A nanobody against a KdsC family phosphatase

How can a binder grip a surface where an exposed aromatic ring and a short loop lie among acidic side chains? It must cover the ring and pair with polar groups without burying unmatched charges. That is the problem at this site on a gammaproteobacterial KdsC family phosphatase. All structures and outcomes here are model predictions, and none was measured.

Target sequence: MRDKYTGIQLVLFDVDGVLTDGGLNITSEGEIYKQFNVKDGVAIALLKAHGIRTGVVSGKQSAALDYRCKQLALDVIITGCSDKLSAAQRLVSEMNIAPSQIVFVGDDIIDLSVMDFVGVSYSPADGHVLAKRRADIILECPGGAGVAREVAEHILFSRGLSLEEMYQPLLIKDERTIVVQ

Starting nanobody: QVQLVESGGGLVQAGGSLRLSCAASGRTLSDYIMGWFRQAPGKEREFVAAIDWSRSFPYYADSVKGRFTISRDNAKNTVYLQMNSLKPEDTAVYYCAARDPSKGRLDNEEGYEYWGQGTQVTVSS

Backbone model:
């Protein structure tokens, strides 16, 4: 328990029901758009400013998701994934990090094995009851309402940073700190 | 202005538990970070734990992680410190404190502007 937040190197988000409210916008040509929250763009920038890499692990793939991931410059983009646990295990090897250095945010029964595997797990307020029981932290924010920002702030607060202190790197005008919402 | 009143201190055997309470009055705590500090005789006051009132985010000193839990009750304007697996080195006067979420580290006592009178915790071997 000591230092588990200080040691975090990577935050992985499920997408549907976490970065979105879980709604799918499906046509005969597939899922054409997704609704994301601007607060999560700020969260990615915040985590990056503190040396924490970010990514998504999604069972679904869509052009909208691909665009958002590129827009946010995520370090890990795993979409169309049928086995999230195997994907997470590969990241441990490929990135030379320990499971204890990974955060995963999941909302449903297909996330349980990854949540058990990582060092710290979160669930949104409206996640499935089994996901919430497994999560180390249950967020106040429901899926799609700024989940990533609450996670980022919780991690940094748990490192002993006040709200204004954690945001200081983003208040400095620098091309590398341009925040994509 | 904020007034803070601690209670729940006392004498307990090593391995035992106590729950401290800090009742706040005066202003709504929704914008504050609440903290616990302690001071053993002849020692400097040291940080124990803090909680962000509105979001219930906790932060702990390394010496108490896994043994102490900070929590709050919004309806009672009260912060709690549940102390389990107590050790003789936990013997101290425990102070409740409040600060705004301004710049600085949560474990820096200079950031805390309101303080309670303290409650004595004594852990016997």
């Amino acid at each position: 328990m000591r230092d588990k937040y200080t040691g975090i190197q990577l935050v992985l988000f499920d997408v549907d029901g976490v970065l979105t409210d879980g709604g799918l916008n499906i046509t005969s040509e597939g899922e054409i758009y997704k609704q994301f929250n601007v607060k999560d763009g700020v969260a990615i920038a915040l985590l990056k400013a503190h040396g924490i890499r970010t990514g998504v692990v999604s069972g679904k793939q869509s052009a909208a998701l691909d665009y958002r991931c590129k827009q946010l410059a995520l370090d890990v983009i795993i979409t169309g994934c049928s086995d999230k646990l195997s994907a997470a295990q590969r990241l441990v090897s490929e990135m030379n990090i320990a499971p204890s250095q990974i955060v995963f945010v999941g909302d449903d029964i297909i996330d349980l094995s990854v949540m058990d595997f990582v060092g710290v797990s979160y669930s949104p307020a409206d996640g499935h009851v089994l996901a919430k029981r497994r999560a180390d932290i249950i967020l106040e924010c429901p899926g799609g309402a700024g989940v990533a920002r609450e996670v980022a702030e919780h991690i940094l607060f748990s490192r002993g940073l006040s709200l204004e202190e954690m945001y200081q790197p983003l208040l400095i005008k620098d091309e590398r700190t341009i925040v994509v919402q | 202005q904020v007034q803070l009143v601690e209670s729940g201190g006392g004498l307990v055997q090593a391995g035992g538990s106590l729950r401290l309470s800090c009742a706040a009055s005066g202003r709504t705590l929704s914008d504050y970070i609440m903290g616990w500090f302690r001071q053993a005789p002849g020692k400097e006051r040291e940080f124990v734990a803090a909680i962000d009132w509105s979001r219930s985010f906790p932060y702990y000193a390394d010496s108490v992680k896994g043994r102490f839990t900070i929590s709050r009750d919004n309806a009672k304007n009260t912060v709690y410190l549940q102390m389990n697996s107590l050790k003789p080195e936990d013997t101290a006067v425990y102070y409740c404190a409040a600060r705004d979420p301004s710049k600085g580290r949560l474990d820096n006592e200079e950031g805390y502007e309101y303080w309670g009178q303290g409650t004595q915790v004594t852990v016997s071997s």

Numbering is sequential along each chain, with no antibody scheme. Initially, binder Ile33 in CDR1, Asp52, Phe57 and Tyr59 in CDR2, and Leu106 in CDR3 surround target Phe157, while CDR3 hydrogen-bonds to the neighbouring target loop. Every replacement is in the binder, and each variant is built on and compared with the current lead, at first the starting design.

What follows from Ile33 to Tyr and Lys103 to Ser? Computed binding goes down sharply. Ile33 rests against target Phe157, where a ring may be too bulky, and Lys103 reaches target Gln168 and bonds through its backbone to Glu164. The variant has no reliable pose, so its new contacts are unknown.

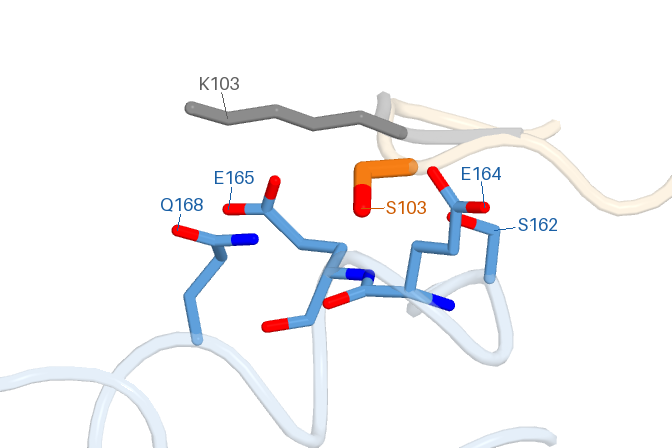
Lys103 to Ser near target Glu164 and Gln168, with the old side chain gray, the new one orange and target residues blue. The close-ups each come from a single predicted structure, whose polar contacts are dashed; the text goes by what most predictions agree on, which may be fewer bonds.

How do Ser54 to Thr, Phe57 to Leu and Leu106 to Phe fare? They are predicted to be strongly deleterious. Ser54 only grazes the target, but Phe57 lies across target Glu150, Glu153, His154 and Phe157, and Leu106 fits against Phe157 and the loop from Gly160 to Ser162. Reshaping both may spoil the fit.

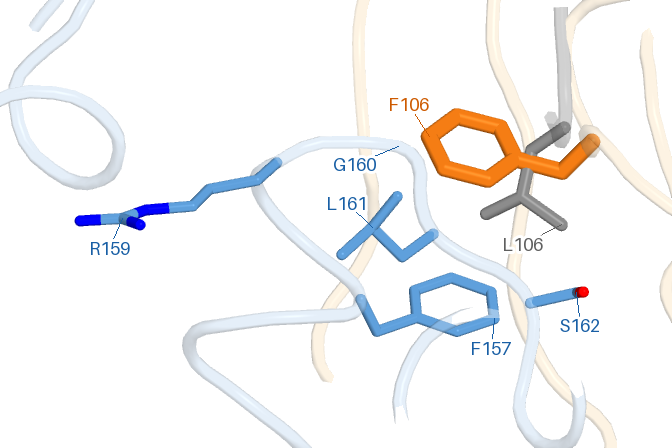
Leu106 to Phe beside target Phe157 and Gly160.

What about Phe57 to Trp with Leu106 to Tyr? The pair is predicted to destabilize the complex greatly. Both enlarge side chains touching target Phe157, so crowding is plausible, but without a credible pose either could be responsible.

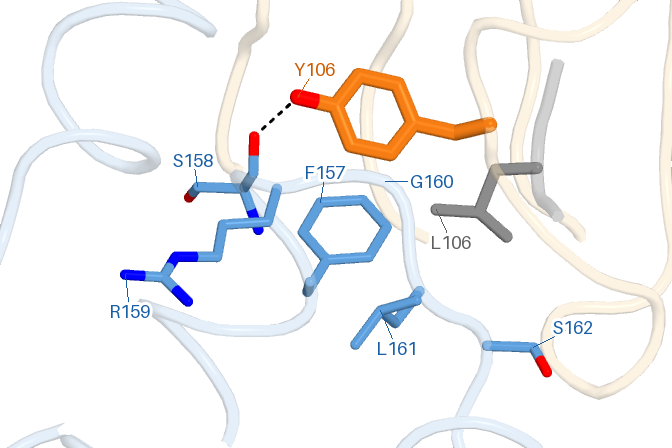
Leu106 to Tyr beside target Phe157 and Leu161.

What do Phe57 to Leu, Ser102 to Leu and Arg105 to Met do? Computed binding drops steeply. Leucine offers the target helix less surface than a ring, and methionine lacks the polar tip with which Arg105 bonds to the target Arg159 backbone. Ser102's backbone bond to target Ser162 may also be disturbed.

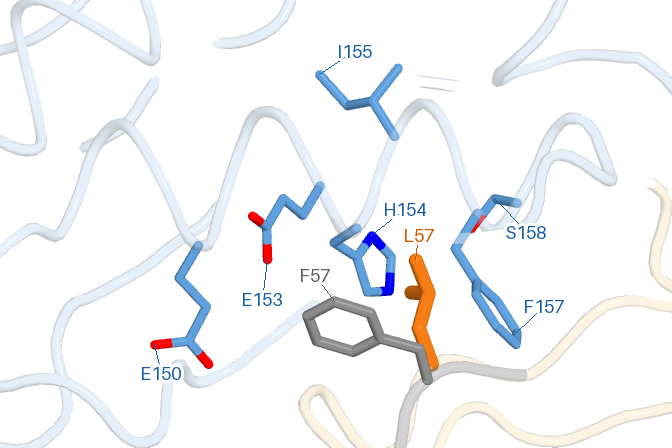
Phe57 to Leu near target His154 and Phe157.

Suppose Pro101 goes to Glu and Leu106 to Gly? The predicted effect is severely deleterious. Glycine removes the side chain covering target Phe157, and glutamate puts negative charge near target Glu164, which Pro101 only brushes.

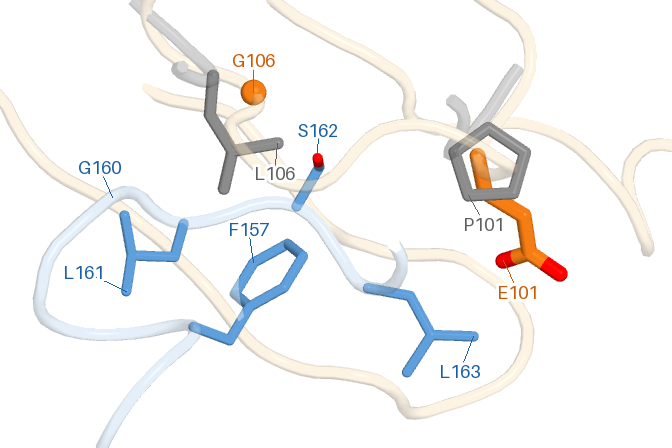
Leu106 to Gly and Pro101 to Glu, with target Phe157 and Leu163.

How does the site take Asp52 to Glu, Lys103 to Tyr and Leu106 to Arg? Computed binding goes far down. Asp52 and Leu106 both touch target Phe157, and longer, charged side chains probably suit that ring poorly. Tyrosine also removes a positive charge near target Glu164.

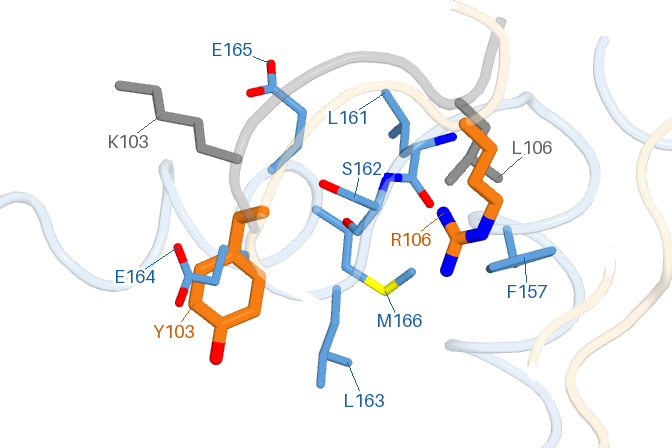
Leu106 to Arg and Lys103 to Tyr, with target Phe157 and Glu164.

What comes of Ile33 to Val, Pro101 to Tyr and Ser102 to Thr? Computed binding goes up, and this variant becomes the current lead. Val33 still touches target Phe157, and Thr102 keeps the backbone bond to Ser162. Tyr101 lies against target Leu163, adding nonpolar contact that proline lacked. That may explain the gain, though no variant isolates it.

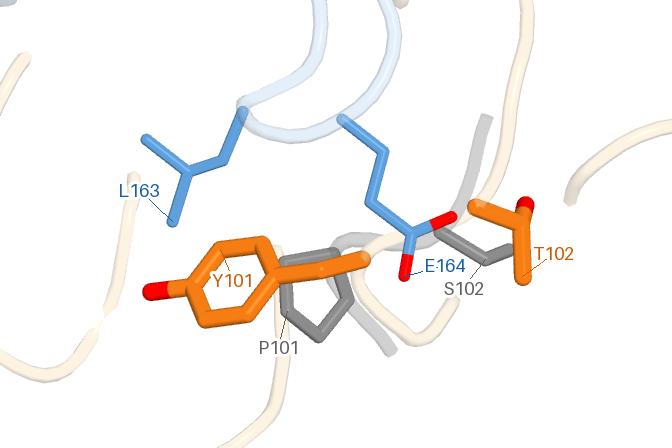
Ser102 to Thr and Pro101 to Tyr, with target Leu163 and Glu164.

What happens with Arg55 to Tyr, Phe57 to Tyr and Arg105 to Gln? They are predicted to destabilize the complex severely. Tyr55 cannot form Arg55's salt bridge to target Glu153, and Gln105 may be too short to reach the Arg159 backbone. The hydroxyl added at position 57 cannot be judged separately.

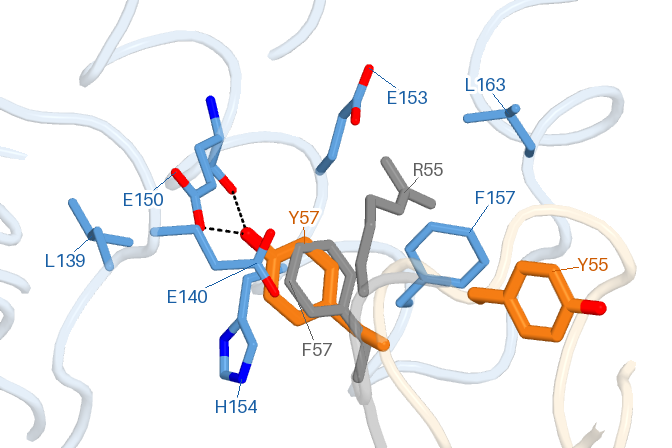
Phe57 to Tyr and Arg55 to Tyr, with target Glu153 and Phe157.

Where do Val33 to Phe, Ser54 to Asn and Pro58 to Met lead? Computed binding falls a long way. Ser54 has no steady contact and Pro58 only skims the target, though proline may hold CDR2 in shape. As with Tyr33, a ring may not fit beside target Phe157.

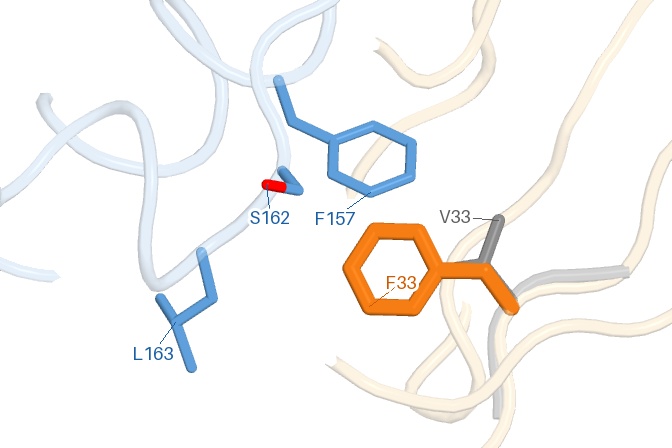
Val33 to Phe near target Phe157.

Consider Tyr59 to His, Lys103 to Glu and Gly104 to Tyr: what results? The set is predicted to be highly deleterious. Tyr59 spans target Phe157 to Gly160, and histidine is smaller. Gly104's backbone bonds to target Ser162 and Glu165, an approach that bulk could block, while Glu103 brings negative charge toward target glutamates.

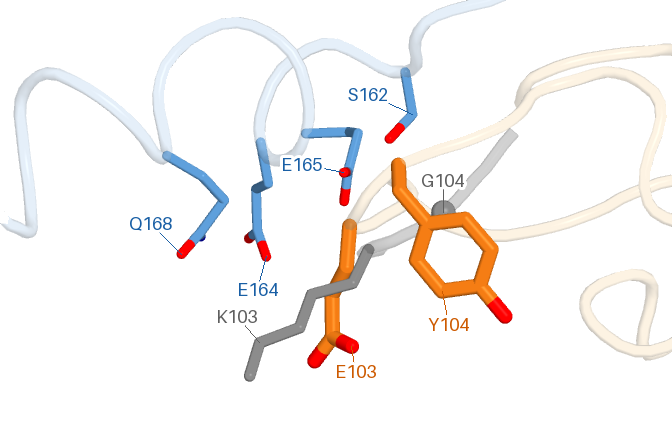
Gly104 to Tyr and Lys103 to Glu, with target Ser162 and Glu165.

How about Arg55 to Pro, Tyr101 to Val and Leu106 to Ile? Computed binding goes down heavily. Proline forfeits the salt bridge to target Glu153, and valine has less reach toward Leu163. Isoleucine branches nearer the main chain than leucine, possibly disturbing the backbone bond to target Gly160.

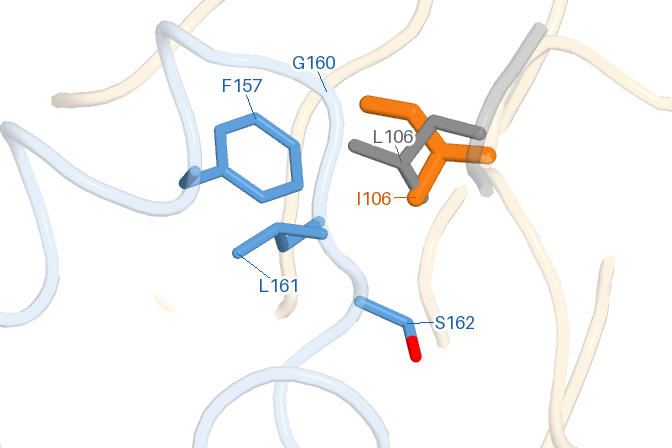
Leu106 to Ile beside target Phe157 and Gly160.

What is the effect of Pro58 to Leu, Lys103 to His and Leu106 to Phe? A large destabilization is predicted. Pro58 and Lys103 touch the target only lightly in the current lead, so suspicion falls on a rigid ring taking Leu106's place against target Phe157.

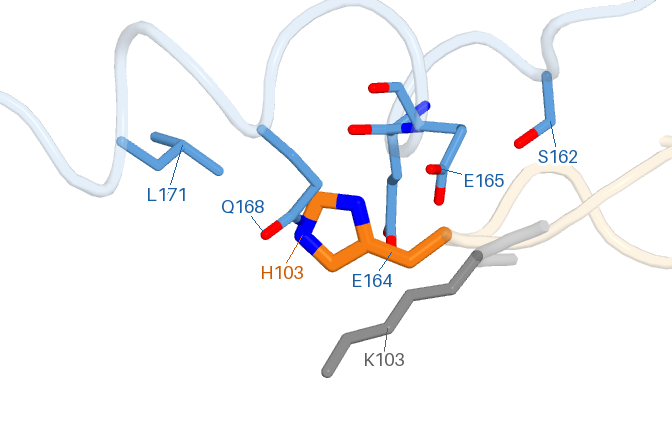
Lys103 to His near target Glu164 and Gln168.

What do Ile51 to Ala, Asp52 to Asn and Gly104 to His bring? Computed binding is much reduced. Ile51 scarcely meets target Phe157 but may support CDR2, and asparagine keeps Asp52's size beside that ring. Histidine may obstruct Gly104's close backbone pairing with target Ser162.

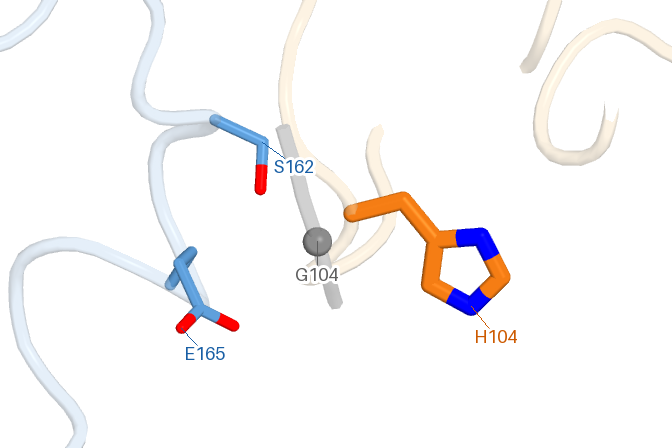
Gly104 to His near target Ser162 and Glu165.

How do Thr28 to Asp, Asp52 to Leu and Phe57 to Trp perform? They are predicted to stabilize the complex, giving a new current lead. Leu52 offers target Phe157 a nonpolar partner in place of a charge, and Trp57 covers the same residues as phenylalanine with a broader ring. Either may help, while position 28 stays out of steady contact. Binder Arg55 trades target Glu153 for Glu140 and Glu150, and Gly104 loses its bond to Glu165. Tryptophan's fit here suggests that Tyr106 was the earlier trouble, although the background differs.

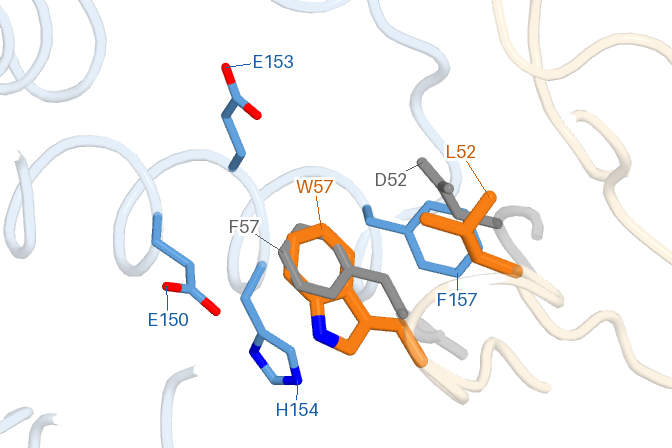
Phe57 to Trp and Asp52 to Leu, with target His154 and Phe157.

What follows Leu52 to Asn, Ser56 to Gly and Glu109 to Gln? Computed binding goes down. Asn52 still touches target Phe157 but is polar, and positions 56 and 109 make no steady contact before or after. Binder Tyr101 loses its packing with target Phe157 and Ser162 and its backbone bond to Leu163, perhaps because CDR3 shifts.

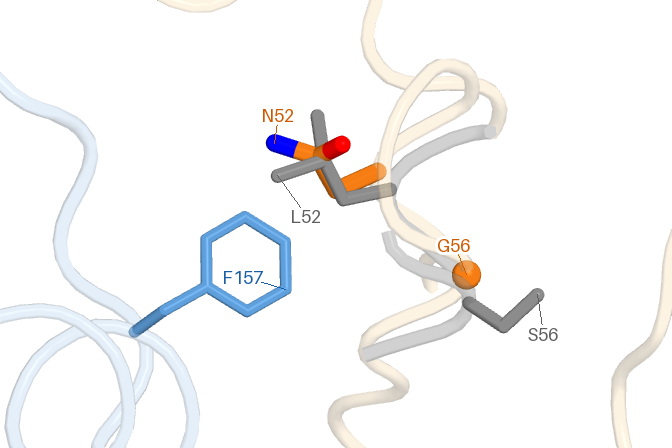
Leu52 to Asn and Ser56 to Gly, with target Phe157.

What if Tyr101 goes to Lys and Leu106 to Arg? This is predicted to be strongly deleterious. Despite the acids nearby, these positions meet nonpolar groups, with Tyr101 on target Phe157 and Leu163 and Leu106 on Phe157 and Leu161. Burying charges there is probably costly.

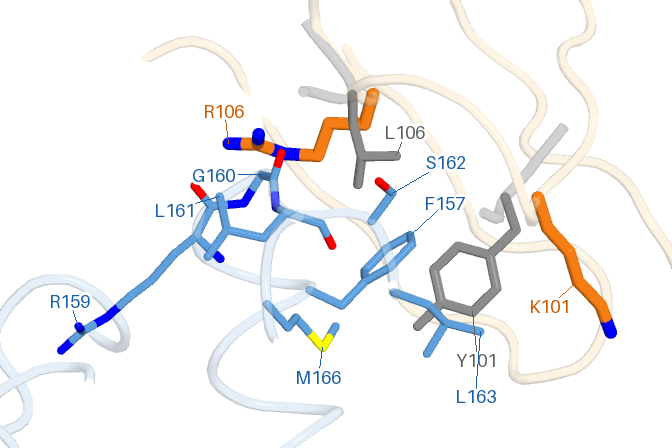
Leu106 to Arg and Tyr101 to Lys, with target Phe157 and Leu163.

How do Arg55 to Asn, Tyr59 to Arg and Leu106 to Val turn out? Computed binding plunges. Asparagine cannot replace the salt bridges to target Glu140 and Glu150, Arg59 brings like charge near target Arg159, and valine may fall short of Phe157.

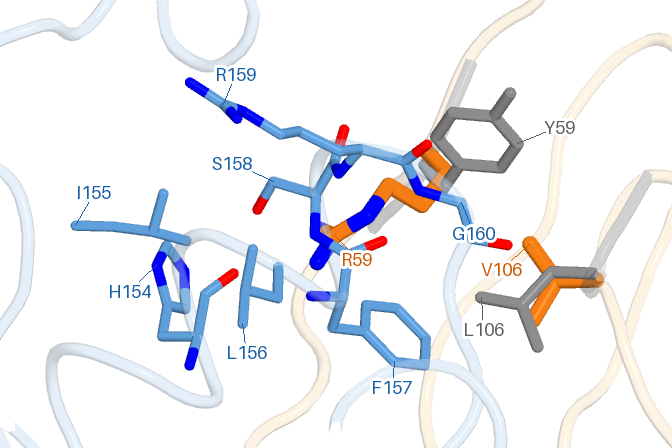
Tyr59 to Arg and Leu106 to Val, with target Phe157 and Arg159.

What do Arg99 to Lys and Gly111 to Asn yield? The pair is predicted to be beneficial and becomes the current lead. Lys99 hydrogen-bonds to target Ser162, where arginine had no steady contact, while position 111 has none either way. Binder Gly104 regains its bond to target Glu165, but Tyr101 and Thr102 lose their contacts with Ser162, and Tyr101 its backbone bond to Leu163. These exchanges only partly explain the gain.

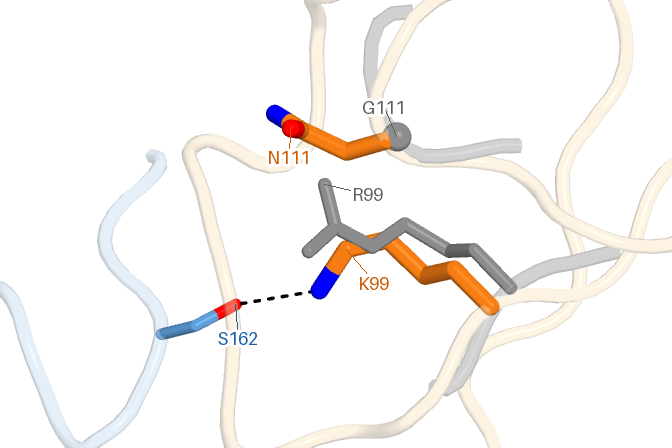
Arg99 to Lys and Gly111 to Asn, with target Ser162.

This variant is the best overall, with a confidently modelled interface and computed binding far above the start. It carries forward Asp28, Val33, Leu52, Trp57, Lys99, Tyr101, Thr102 and Asn111.

Final nanobody: QVQLVESGGGLVQAGGSLRLSCAASGRDLSDYVMGWFRQAPGKEREFVAAILWSRSWPYYADSVKGRFTISRDNAKNTVYLQMNSLKPEDTAVYYCAAKDYTKGRLDNEENYEYWGQGTQVTVSS

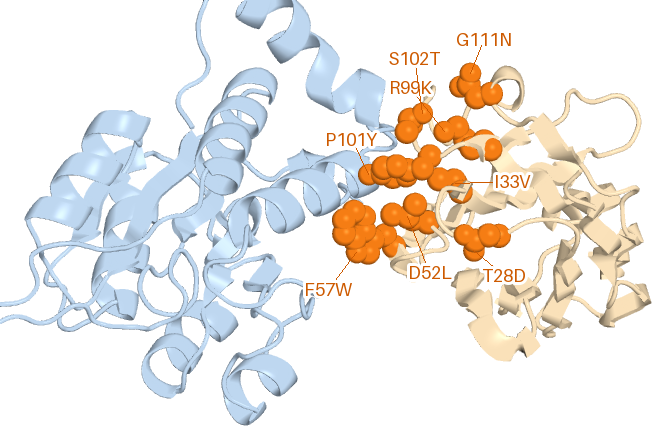
The final complex, with the target pale blue, the binder pale orange and side chains that differ from the start as orange spheres.

The predictions favor a nonpolar collar around target Phe157: a compact aliphatic residue at binder position 33, leucines at 52 and 106, and a broad ring at 57, with Tyr59 alongside. Around it, they favor Arg55 facing the target's glutamates, Arg105 reaching the Arg159 backbone, Lys99 meeting Ser162, and Gly104 letting CDR3 bond closely to the target loop. Tyr101 accompanies a predicted gain, though its contacts vary between models.

They argue against rings at 33, bulk at 104, charge at 101, and giving up Arg55 or Leu106. Because replacements always came in groups, these are inferences from recurring patterns, the most frequent being that every variant lacking Leu106 shows a large drop in computed binding.